# Editing an antibody against an ArnR1-like winged helix-turn-helix protein

The target is an ArnR1-like winged helix-turn-helix domain-containing protein from Candidatus Bathyarchaeota, possibly just one domain of it.

Target sequence (residues unprefixed): MTGKRSEFEVVADILRAAALGSKESEVMAGCGLDREAFEKYMPAMVVLKLVSVEKEEGENFYRTTSRGLEFLRFYHGLKWLLWGKKFDFLLINILTRLKKDRHPYYVR

Starting antibody Fv (heavy chain H:, light chain L:, each numbered sequentially): VH: QVQLQQPGAELVKPGASVKLSCKASGYNITKFQMHWVKQRPGRGLEWIGRILPDFDITAYNEKFKSKATLTVDKPSSTAYMALSSLTSADSAVYYCARNGDDDELSFHYWGQGTTLTVSS VL: QAVVTQESALTTSPGETVTLTCRSSTGAVTTSKYVNWVQEKPDHLFTGLIGGTNNRLPGVPARFSGSLIGDKAALTITGGQTEDEAIYFCALRYGREFVFGGGTKLTVL

Predicted complex (target, then binder):
């Protein structure tokens, strides 16, 4: 069960998890998907050519296509436009009683 | 023309860290994967890892997971590989390499390499 | 962990056809390994030749071709030239990672 994520966020999570290639179990674990959710999303994403699948050592191996990467870029851009403003979210975090122990970016 | 510019040499002491650079020109660094490769005499080539800069997604050779960290500075069009806890085994030539336009899993363009010497 | 094996050295003559091979310790080399061939010339001059088993990269001379022969990947140089004297590496994809072969030194006499 995917919990409270929108359907597009689940799709985006799968596209990130498979961006450099991933086994079925790795996609499921990385995206927090049970079997029911995986079977809901992955076959459709393969049909839409957002993800390709091939056999590697007898197992399905999923890799995000260029079309899938374009989808992810559009989705990321759309989220940016709607919530604005990366700085608006960062400003809320800087006022910042949340997530201060775990910065998302460590190295520059 | 795609160019990947690397410094020719770096000299560092054991136990230190270093950040090797790869400056990309002639294309948009965010649109392609960047690989890093190690070459020691008589030991051939070792693939270290790759980064998909647009999303900061990386994959590493298991042998290098605790040694190397890949990043990209998009404004300067520069890819970086940080190497930590240096020993003499890290002395090598290090290359960056970019995939080809129509083959995202290729090693089409290469930098000239940076010779890293770890010496007391 | 996979080992990728290549001939250590081969000799050919100008105009001759030579085939370099690349073997995987895990079994037959298939298209899922996305075989790459890379050329190293003196002073660490690396150039990609082939990606995706048989896909000649832009700017690479037509005499270079990639294929699968039996259980191995192969790089064939048809009508080799003296400037083809170099070290040739193959790379195979395993999951998210790549493994390079040891390299073949090609001498053109």
């Amino acid at each position: 069960m995917t919990g409270k994520r929108s359907e597009f966020e689940v799709v985006a999570d799968i596209l990130r998890a498979a961006a450099l290639g991933s086994k079925e179990s790795e996609v499921m674990a990385g995206c927090g998907l049970d079997r029911e959710a995986f079977e809901k999303y992955m076959p459709a994403m393969v049909v839409l050519k957002l993800v390709s699948v091939e056999k590697e050592e007898g197992e399905n191996f999923y890799r995000t296509t260029s079309r899938g990467l374009e989808f992810l870029r559009f989705y990321h851009g759309l989220k940016w436009l709607l919530w604005g403003k990366k700085f608006d979210f960062l400003l809320i975090n800087i006022l910042t009683r949340l997530k201060k122990d775990r910065h998302p970016y460590y190295v520059r | 023309q795609v160019q990947l510019q690397q410094p020719g040499a770096e000299l560092v002491k054991p136990g230190a860290s270093v950040k090797l650079s790869c400056k990309a020109s002639g294309y948009n660094i965010t649109k392609f994967q960047m690989h890093w490769v190690k070459q020691r005499p008589g030991r051939g080539l070792e693939w270290i890892g790759r980064i998909l800069p647009d999303f900061d997604i990386t994959a590493y050779n298991e042998k290098f997971k605790s040694k190397a960290t890949l990043t990209v500075d998009k404004p300067s069009s520069t890819a970086y590989m940080a190497l930590s806890s240096l020993t003499s085994a890290d002395s090598a030539v290090y290359y960056c390499a970019r995939n080809g336009d129509d083959d995202e899993l290729s090693f089409h363009y290469w930098g000239q390499g940076t010779t890293l010497t770890v010496s007391s | 962990q996979a080992v990728v094996t290549q001939e250590s050295a081969l000799t050919t003559s100008p105009g001759e056809t030579v085939t370099l091979t690349c073997r995987s310790s895990t079994g037959a080399v298939t298209t899922s390994k996305y075989v790459n061939w890379v050329q190293e010339k003196p002073d660490h001059l690396f150039t990609g030749l082939i990606g995706g088993t048989n896909n000649r990269l832009p700017g690479v001379p037509a005499r270079f071709s990639g294929s699968l022969i039996g259980d191995k990947a192969a790089l064939t140089i048809t009508g080799g030239q003296t400037e083809d004297e170099a070290i040739y590496f193959c790379a195979l994809r395993y999951g998210r990672e790549f493994v390079f072969g040891g390299g073949t030194k090609l001498t053109v006499l």

All structures and effects on binding are computed estimates, untested by experiment.

## L:p.Ser32Lys + L:p.Gly95Tyr + L:p.Arg96Ile

L:Ser32 (CDR-L1) grazes Glu54 and Lys55. In CDR-L3, L:Gly95's backbone hydrogen-bonds to Glu56, while L:Arg96 rests on Leu20 and bonds to Gly21's backbone. Would the binder bind better or worse after these edits?

Result: Far worse, the prediction says. Lysine bonds to Lys55's backbone, tyrosine reaches Lys23, Glu26 and Phe61, and isoleucine meets Gly21 and Phe61. These contacts apparently cannot replace the original ones, and L:Tyr34 also loses its bonds to Glu54 and Arg63.

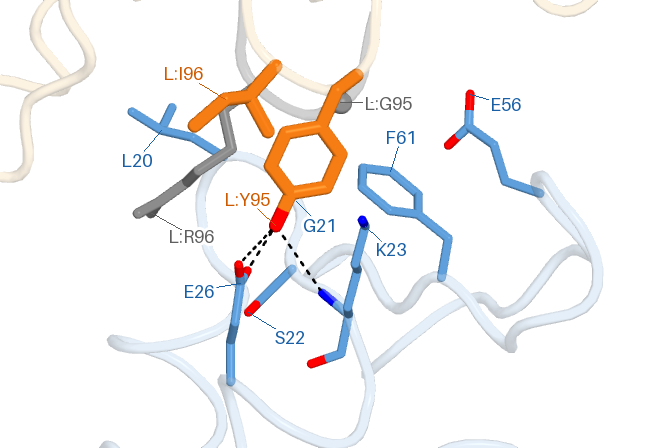
L:p.Gly95Tyr + L:p.Arg96Ile near Leu20, Gly21, Glu56 and Phe61, with old side chains gray, new ones orange and target residues blue. In every panel, a dashed line is a polar contact in that particular model; the description keeps to bonds found in a majority of the models.

## H:p.Asp54Gln + H:p.Asp56Ile + H:p.Glu104Gln

H:Asp54 (CDR-H2) forms a salt bridge with Arg73, and H:Glu104 (CDR-H3) with Arg63; H:Asp56 has no lasting contact. Is removing these charges good or bad for binding?

Result: Bad, as modelled. H:Gln54 still lies against Arg73, H:Gln104 bonds to Ser66 and Thr64's backbone, and isoleucine stays uninvolved. Neutral amides cannot form salt bridges, which may explain the decline.

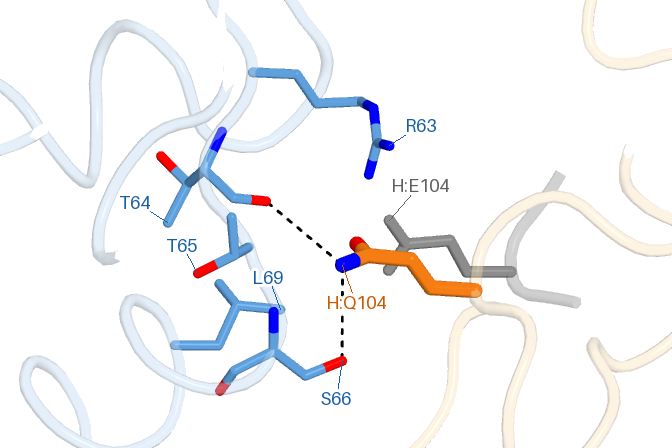
H:p.Glu104Gln beside Arg63, Thr64 and Ser66.

## H:p.Phe55Leu + L:p.Tyr34Lys

H:Phe55 (CDR-H2) leans on helix residues Leu72 and Arg73, and L:Tyr34 (CDR-L1) hydrogen-bonds to strand residues Glu54 and Arg63. Would this variant outcompete the working design?

Result: No, it is predicted to lose badly. Leucine keeps the helix contacts and adds a backbone bond to Arg16. Lysine pairs with Glu54 but loses Arg63, whose positive charge may make it an awkward neighbour.

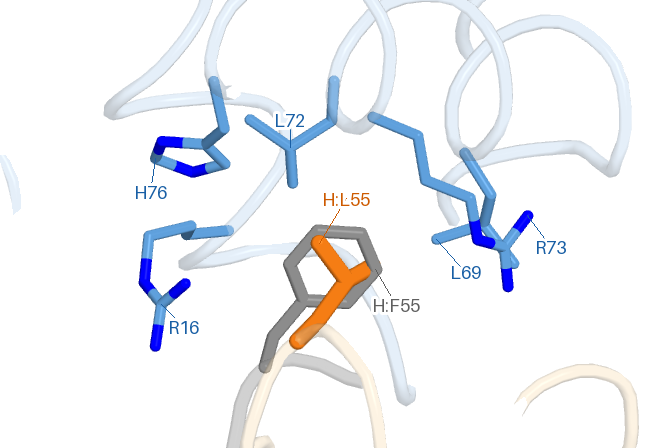
H:p.Phe55Leu among Arg16, Leu72 and Arg73.

## H:p.Phe55Glu + L:p.Gly95Tyr + L:p.Arg96Thr

H:Phe55 covers Leu72 and Arg73, L:Gly95 bonds to Glu56, and L:Arg96 holds the Leu20–Gly21 loop. Do these edits improve or worsen binding?

Result: They greatly worsen predicted binding. The model finds no reliable placement for the antibody, so the new contacts are unknown. Putting a charge against greasy Leu72 while shortening L:Arg96 could undermine separate anchors at once.

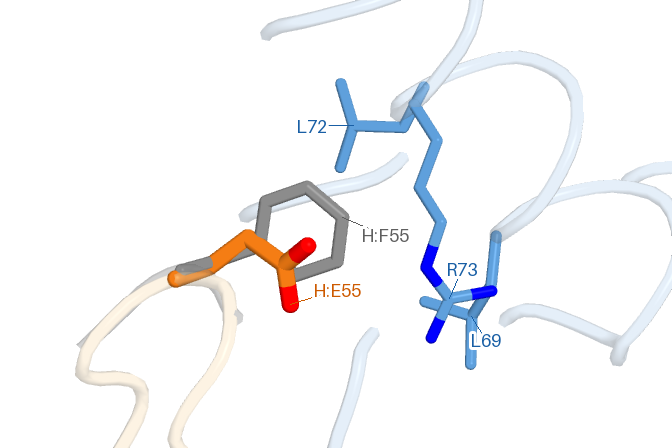
H:p.Phe55Glu laid onto the working design's pose, near Leu69, Leu72 and Arg73.

## H:p.Phe55Leu + L:p.Tyr94Lys

H:Phe55 sits against Leu72 and Arg73, whereas L:Tyr94 (CDR-L3) only brushes Glu56. Do these edits affect how the binder binds?

Result: They seem to: modelled binding weakens. Leucine again retains the helix contacts and bonds to Arg16, lysine remains peripheral, and L:Tyr34 loses Arg63. Phenylalanine's broader ring may fit better, although the leucine is never tested alone.

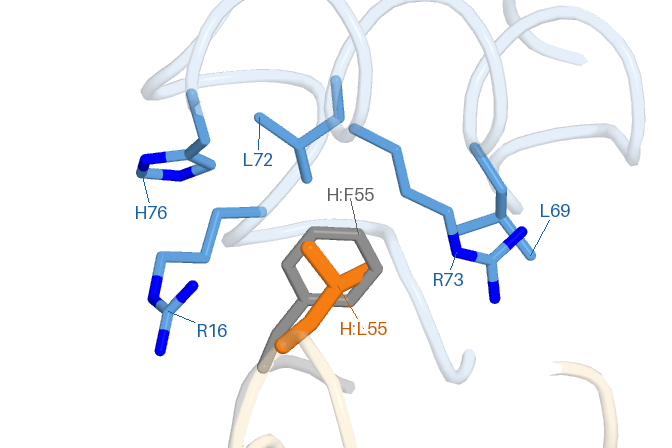
H:p.Phe55Leu with Arg16, Leu69, Leu72 and Arg73.

## H:p.Asp54Glu + H:p.Ile57Tyr

In CDR-H2, H:Asp54 pairs with Arg73, and H:Ile57 nestles against Arg16, Ala19 and Leu20. With these edits, would the complex be more or less stable?

Result: Much less stable, by prediction. Glutamate preserves the salt bridge and tyrosine extends to Leu72, though L:Arg96 slips off Leu20. The contacts hardly explain so large a drop; the bigger side chains may shift the fit.

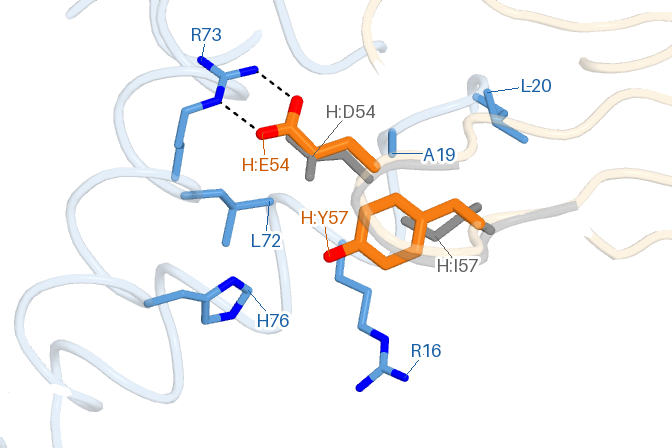
H:p.Asp54Glu + H:p.Ile57Tyr near Arg16, Leu20, Leu72 and Arg73.

## H:p.Ala59Leu + L:p.Ser32Pro + L:p.Arg96Ser

H:Ala59 (CDR-H2) skims Leu20, L:Ser32 skims Glu54 and Lys55, and L:Arg96 grips Leu20 and Gly21. Would binding be better or worse afterwards?

Result: Far worse, according to the model. Leucine remains marginal, proline meets Glu56, and serine touches Gly21 without bonding to it. L:Tyr34 also releases Glu54 and Arg63, so lost light-chain hydrogen bonds are a likely cause.

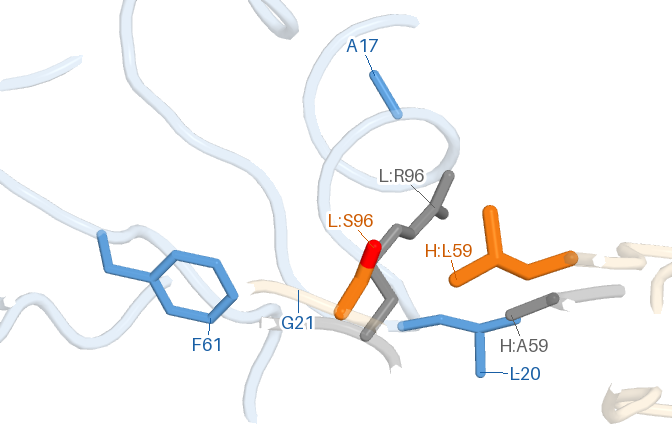
H:p.Ala59Leu + L:p.Arg96Ser around Leu20, Gly21 and Phe61.

## H:p.Thr58Leu + L:p.Tyr34Asp

H:Thr58 (CDR-H2) lies at the edge of Leu20, while L:Tyr34 links Glu54 and Arg63. Are these edits good or bad for binding?

Result: Very bad, the model predicts. Leucine adds little. Aspartate gives up the tyrosine's bonds and puts a negative charge near Glu54, probably repelling it. L:Gly95 also loses Glu56.

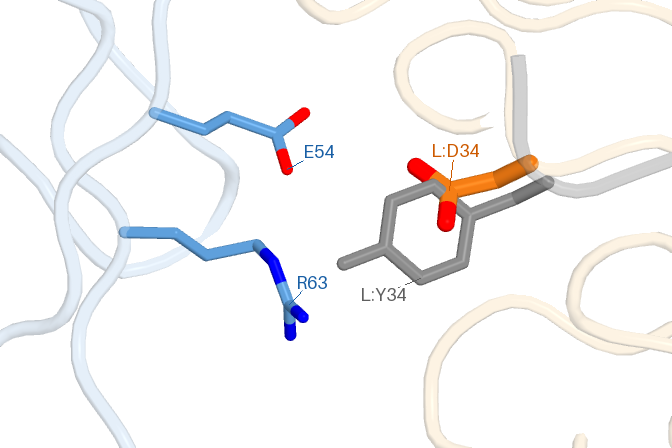
L:p.Tyr34Asp beside Glu54 and Arg63.

## H:p.Asp54Asn + L:p.Arg96His

H:Asp54 offsets the charge of Arg73, and L:Arg96 stretches along Leu20 to Gly21's backbone. Would this variant beat the working design to the target?

Result: No, it is expected to fall far behind. No dependable binding arrangement emerges. Asparagine lacks the charge and histidine the reach of the originals, and either could be responsible.

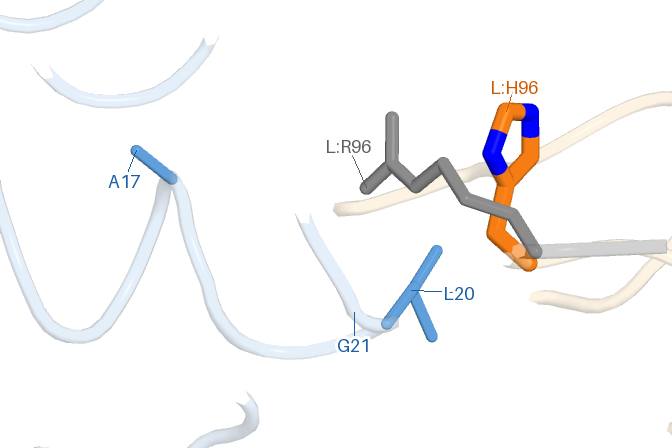
L:p.Arg96His near Ala17, Leu20 and Gly21.

## H:p.Ile57Leu + L:p.Tyr34His

H:Ile57 contacts Arg16, Ala19 and Leu20; L:Tyr34 bonds to Glu54 and Arg63. Does this pair improve or worsen binding?

Result: It improves predicted binding, and both edits enter the working design. Leucine keeps Arg16 and Leu20, while histidine lies against Glu54 and bonds to it. Elsewhere, L:Arg93 gains a salt bridge to Glu56, and H:Leu105 settles on Arg63. A compact, largely neutral ring may suit this spot between opposite charges, but the leucine could also contribute.

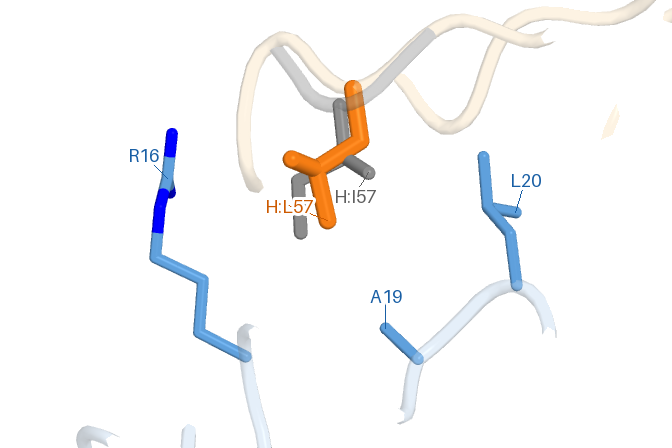
H:p.Ile57Leu against Arg16, Ala19 and Leu20.

## L:p.Arg93Leu + L:p.Arg96Gly

In CDR-L3, L:Arg93 pairs with Glu54 and Glu56 and rests on Phe61. L:Arg96 lies along Leu20, now bonding to the Ala17 and Gly21 backbones. Does replacing them affect binding?

Result: It appears to: computed binding weakens sharply. Leucine merely grazes Arg63, and glycine scarcely reaches Leu20 or Phe61. Arginine combines a long packing surface with a charged, hydrogen-bonding tip, and both features probably matter here.

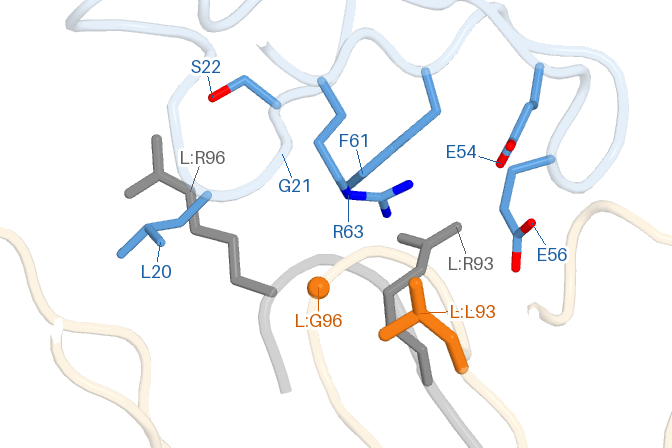
L:p.Arg93Leu + L:p.Arg96Gly facing Leu20, Glu54, Glu56 and Phe61.

## H:p.Thr58Ser + L:p.Gly95Gln

H:Thr58 hardly reaches Leu20, and L:Gly95 binds Glu56 through its backbone. Would these edits make the complex more or less stable?

Result: About equally stable in the model, so the working design stands. Serine stays peripheral, and glutamine keeps the Glu56 bond while touching Phe61. The swap is probably tolerated because that bond needs no side chain.

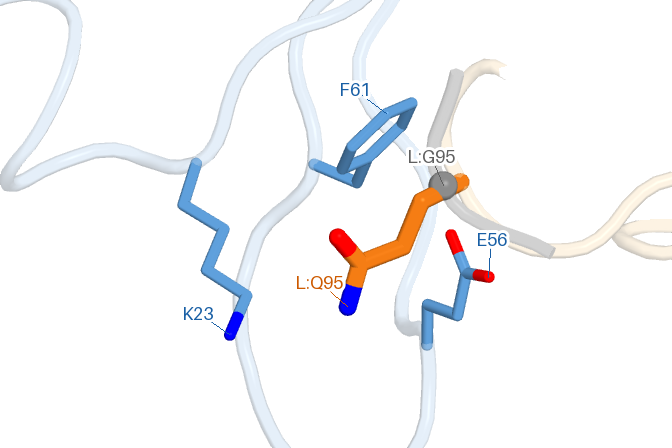
L:p.Gly95Gln near Lys23, Glu56 and Phe61.

## H:p.Leu52Glu + L:p.Ser32Asn + L:p.Arg93Ser

H:Leu52 (CDR-H2) loosely borders Ala19, Leu20, Leu69 and Arg73. L:Ser32 now touches Glu54 and bonds to Lys55's backbone, and L:Arg93 engages Glu54, Glu56 and Phe61. Would the edited binder bind better or worse?

Result: Worse, by prediction. Glutamate pairs with Arg73, asparagine keeps only Glu54, and serine bonds to Arg63. These new bonds seem insufficient to repay the loss of L:Arg93's salt bridges and of H:Glu104's pairing with Arg63.

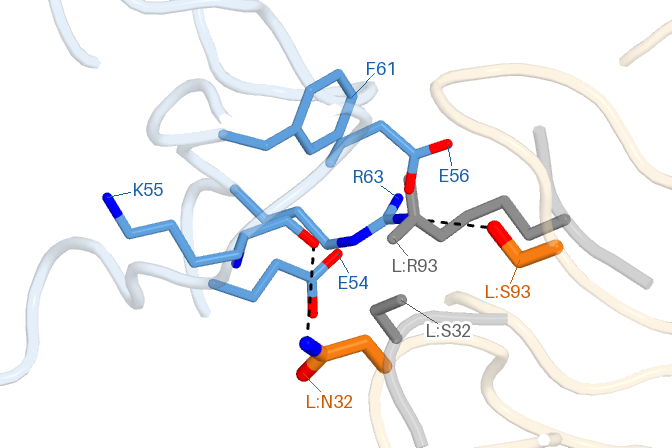
L:p.Ser32Asn + L:p.Arg93Ser near Glu54, Lys55, Glu56 and Arg63.

## H:p.Arg50Tyr + L:p.Ser32Thr

H:Arg50 (CDR-H2) lies against Leu20 and bonds to its backbone; L:Ser32 touches Glu54 and bonds to Lys55's backbone. Are these swaps good or bad for binding?

Result: Very bad, as computed. Tyrosine still touches Leu20 and threonine Glu54, but the hydrogen bonds disappear, as does L:Arg96's bond to Ala17. Packing alone seems a poor substitute, though the blame cannot be divided.

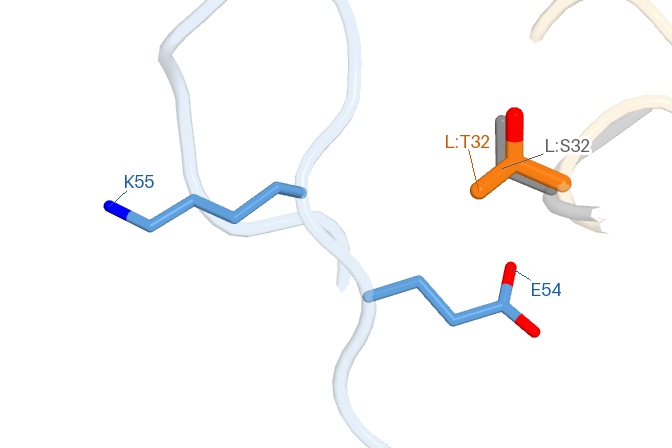
L:p.Ser32Thr beside Glu54 and Lys55.

## H:p.Lys31Arg + H:p.Asp102Pro

H:Lys31 (CDR-H1) touches Arg73 and bonds to it through its own backbone, despite their like charges. H:Asp102 (CDR-H3) has no persistent partner. Would this variant outcompete the working design?

Result: Yes, it is predicted to, and becomes the working design. Arginine stays against Arg73 and forms a salt bridge with Glu70. Proline only brushes Ser66, but neighbouring H:Asp103 gains bonds to Arg63 and Ser66 as H:Glu104 releases Arg63. Proline may stiffen the loop in a useful shape.

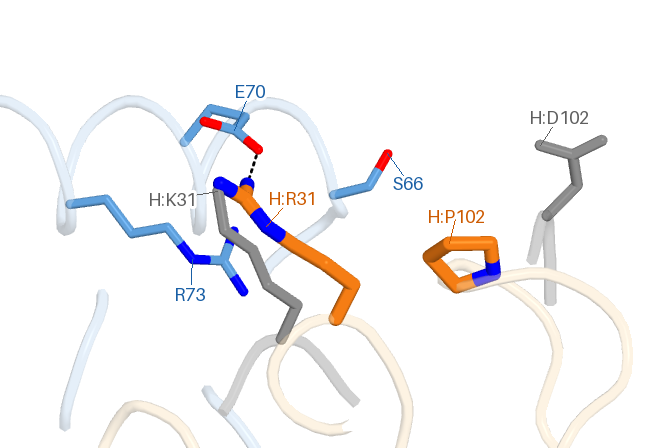
H:p.Lys31Arg + H:p.Asp102Pro near Ser66, Glu70 and Arg73.

## H:p.Thr58Ile + H:p.Ser106Ala + L:p.Lys33Arg

H:Thr58 skirts Leu20, H:Ser106 (CDR-H3) makes no regular contact, and L:Lys33 (CDR-L1) pairs with Glu57. Do these edits improve or worsen binding?

Result: They worsen it in the model. Arginine pairs with Glu56 as well as Glu57, while isoleucine and alanine add nothing. However, H:Thr30 loses its bond to Arg73, H:Phe55 leaves Leu69 and H:Asp103 releases Arg63, hinting at an unfavorable heavy-chain shift.

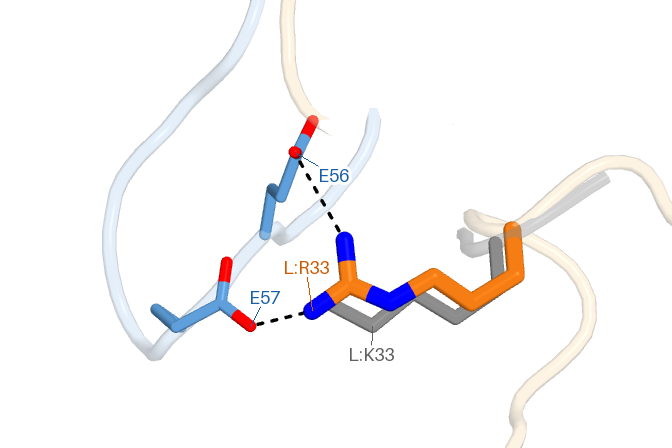
L:p.Lys33Arg beside Glu56 and Glu57.

## H:p.Gln33Glu + H:p.His108Asp + L:p.Lys33Arg

H:Gln33 (CDR-H1) grazes Leu20, H:His108 (CDR-H3) has no stable contact, and L:Lys33 pairs with Glu57. Does this combination affect binding?

Result: It seems to: predicted binding improves, and all these edits join the working design. Arginine again spans Glu56 and Glu57, and H:Pro102 now engages Arg63 and Ser66, although H:Arg50 loses its Leu20 bond. The new acids make little or no contact and may act indirectly. L:Arg33 also appears in the preceding variant, so its companions evidently matter.

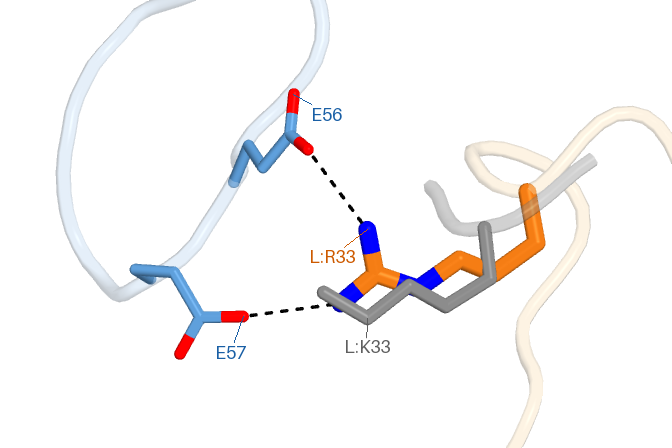
L:p.Lys33Arg with Glu56 and Glu57.

## H:p.Phe55Tyr + H:p.Asp103Gly

H:Phe55 lies against Leu72, Arg73 and His76, its backbone bonded to Arg16. H:Asp103 (CDR-H3) hydrogen-bonds to Arg63 and Ser66. Would these edits leave the complex more or less stable?

Result: Less stable, the model suggests. Tyrosine loses Arg73, and glycine drops the aspartate's bonds. Glycine may also loosen the loop, so either edit could contribute.

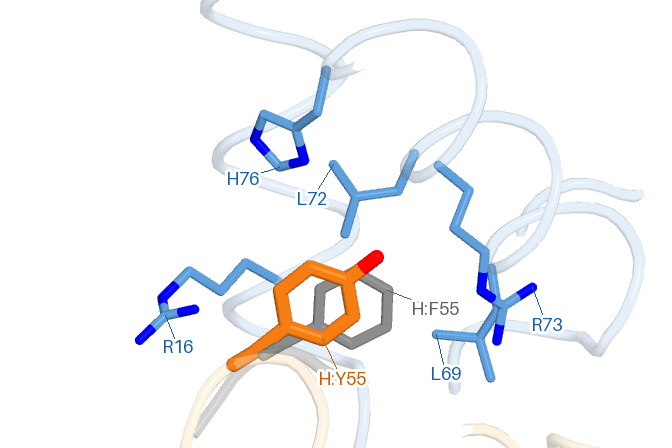
H:p.Phe55Tyr among Arg16, Leu72, Arg73 and His76.

## The resulting design

The best design carries H:p.Lys31Arg + H:p.Gln33Glu + H:p.Ile57Leu + H:p.Asp102Pro + H:p.His108Asp + L:p.Lys33Arg + L:p.Tyr34His. It is predicted to bind far better than the starting antibody, with a confidently modelled interface.

Final sequence: VH: QVQLQQPGAELVKPGASVKLSCKASGYNITRFEMHWVKQRPGRGLEWIGRILPDFDLTAYNEKFKSKATLTVDKPSSTAYMALSSLTSADSAVYYCARNGDPDELSFDYWGQGTTLTVSS VL: QAVVTQESALTTSPGETVTLTCRSSTGAVTTSRHVNWVQEKPDHLFTGLIGGTNNRLPGVPARFSGSLIGDKAALTITGGQTEDEAIYFCALRYGREFVFGGGTKLTVL

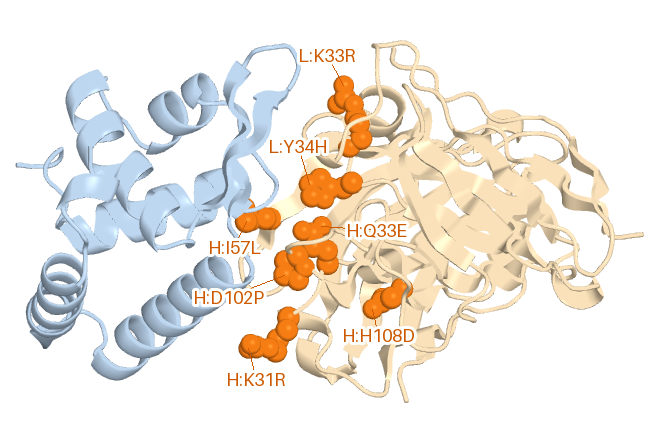
The final complex, with the target pale blue, the binder pale orange and side chains that differ from the start as orange spheres.

## What does this target want from a binder?

At the acidic patch of Glu54, Glu56 and Glu57, the predictions favor positive charge from L:Arg93 and L:Arg33, with L:His34 hydrogen-bonding between Glu54 and Arg63. Around Leu20 and Gly21 they favor long arginines, H:Arg50 and L:Arg96, beside the medium-sized, hydrophobic H:Leu57.

Along the Ser66–His76 helix, they favor H:Phe55's ring on Leu72 and Arg73, the short acid H:Asp54 paired with Arg73, and H:Arg31 reaching Glu70. H:Pro102 and H:Asp103 supply hydrogen bonds around Arg63 and Ser66.

The predictions disfavor replacing L:Arg93, L:Arg96, H:Asp54 or H:Phe55, placing lysine or aspartate at L:34, and putting bulky tyrosine at H:57 or L:95. Because every variant combines edits, these preferences are inferences from the overall pattern, and no single edit's effect is isolated.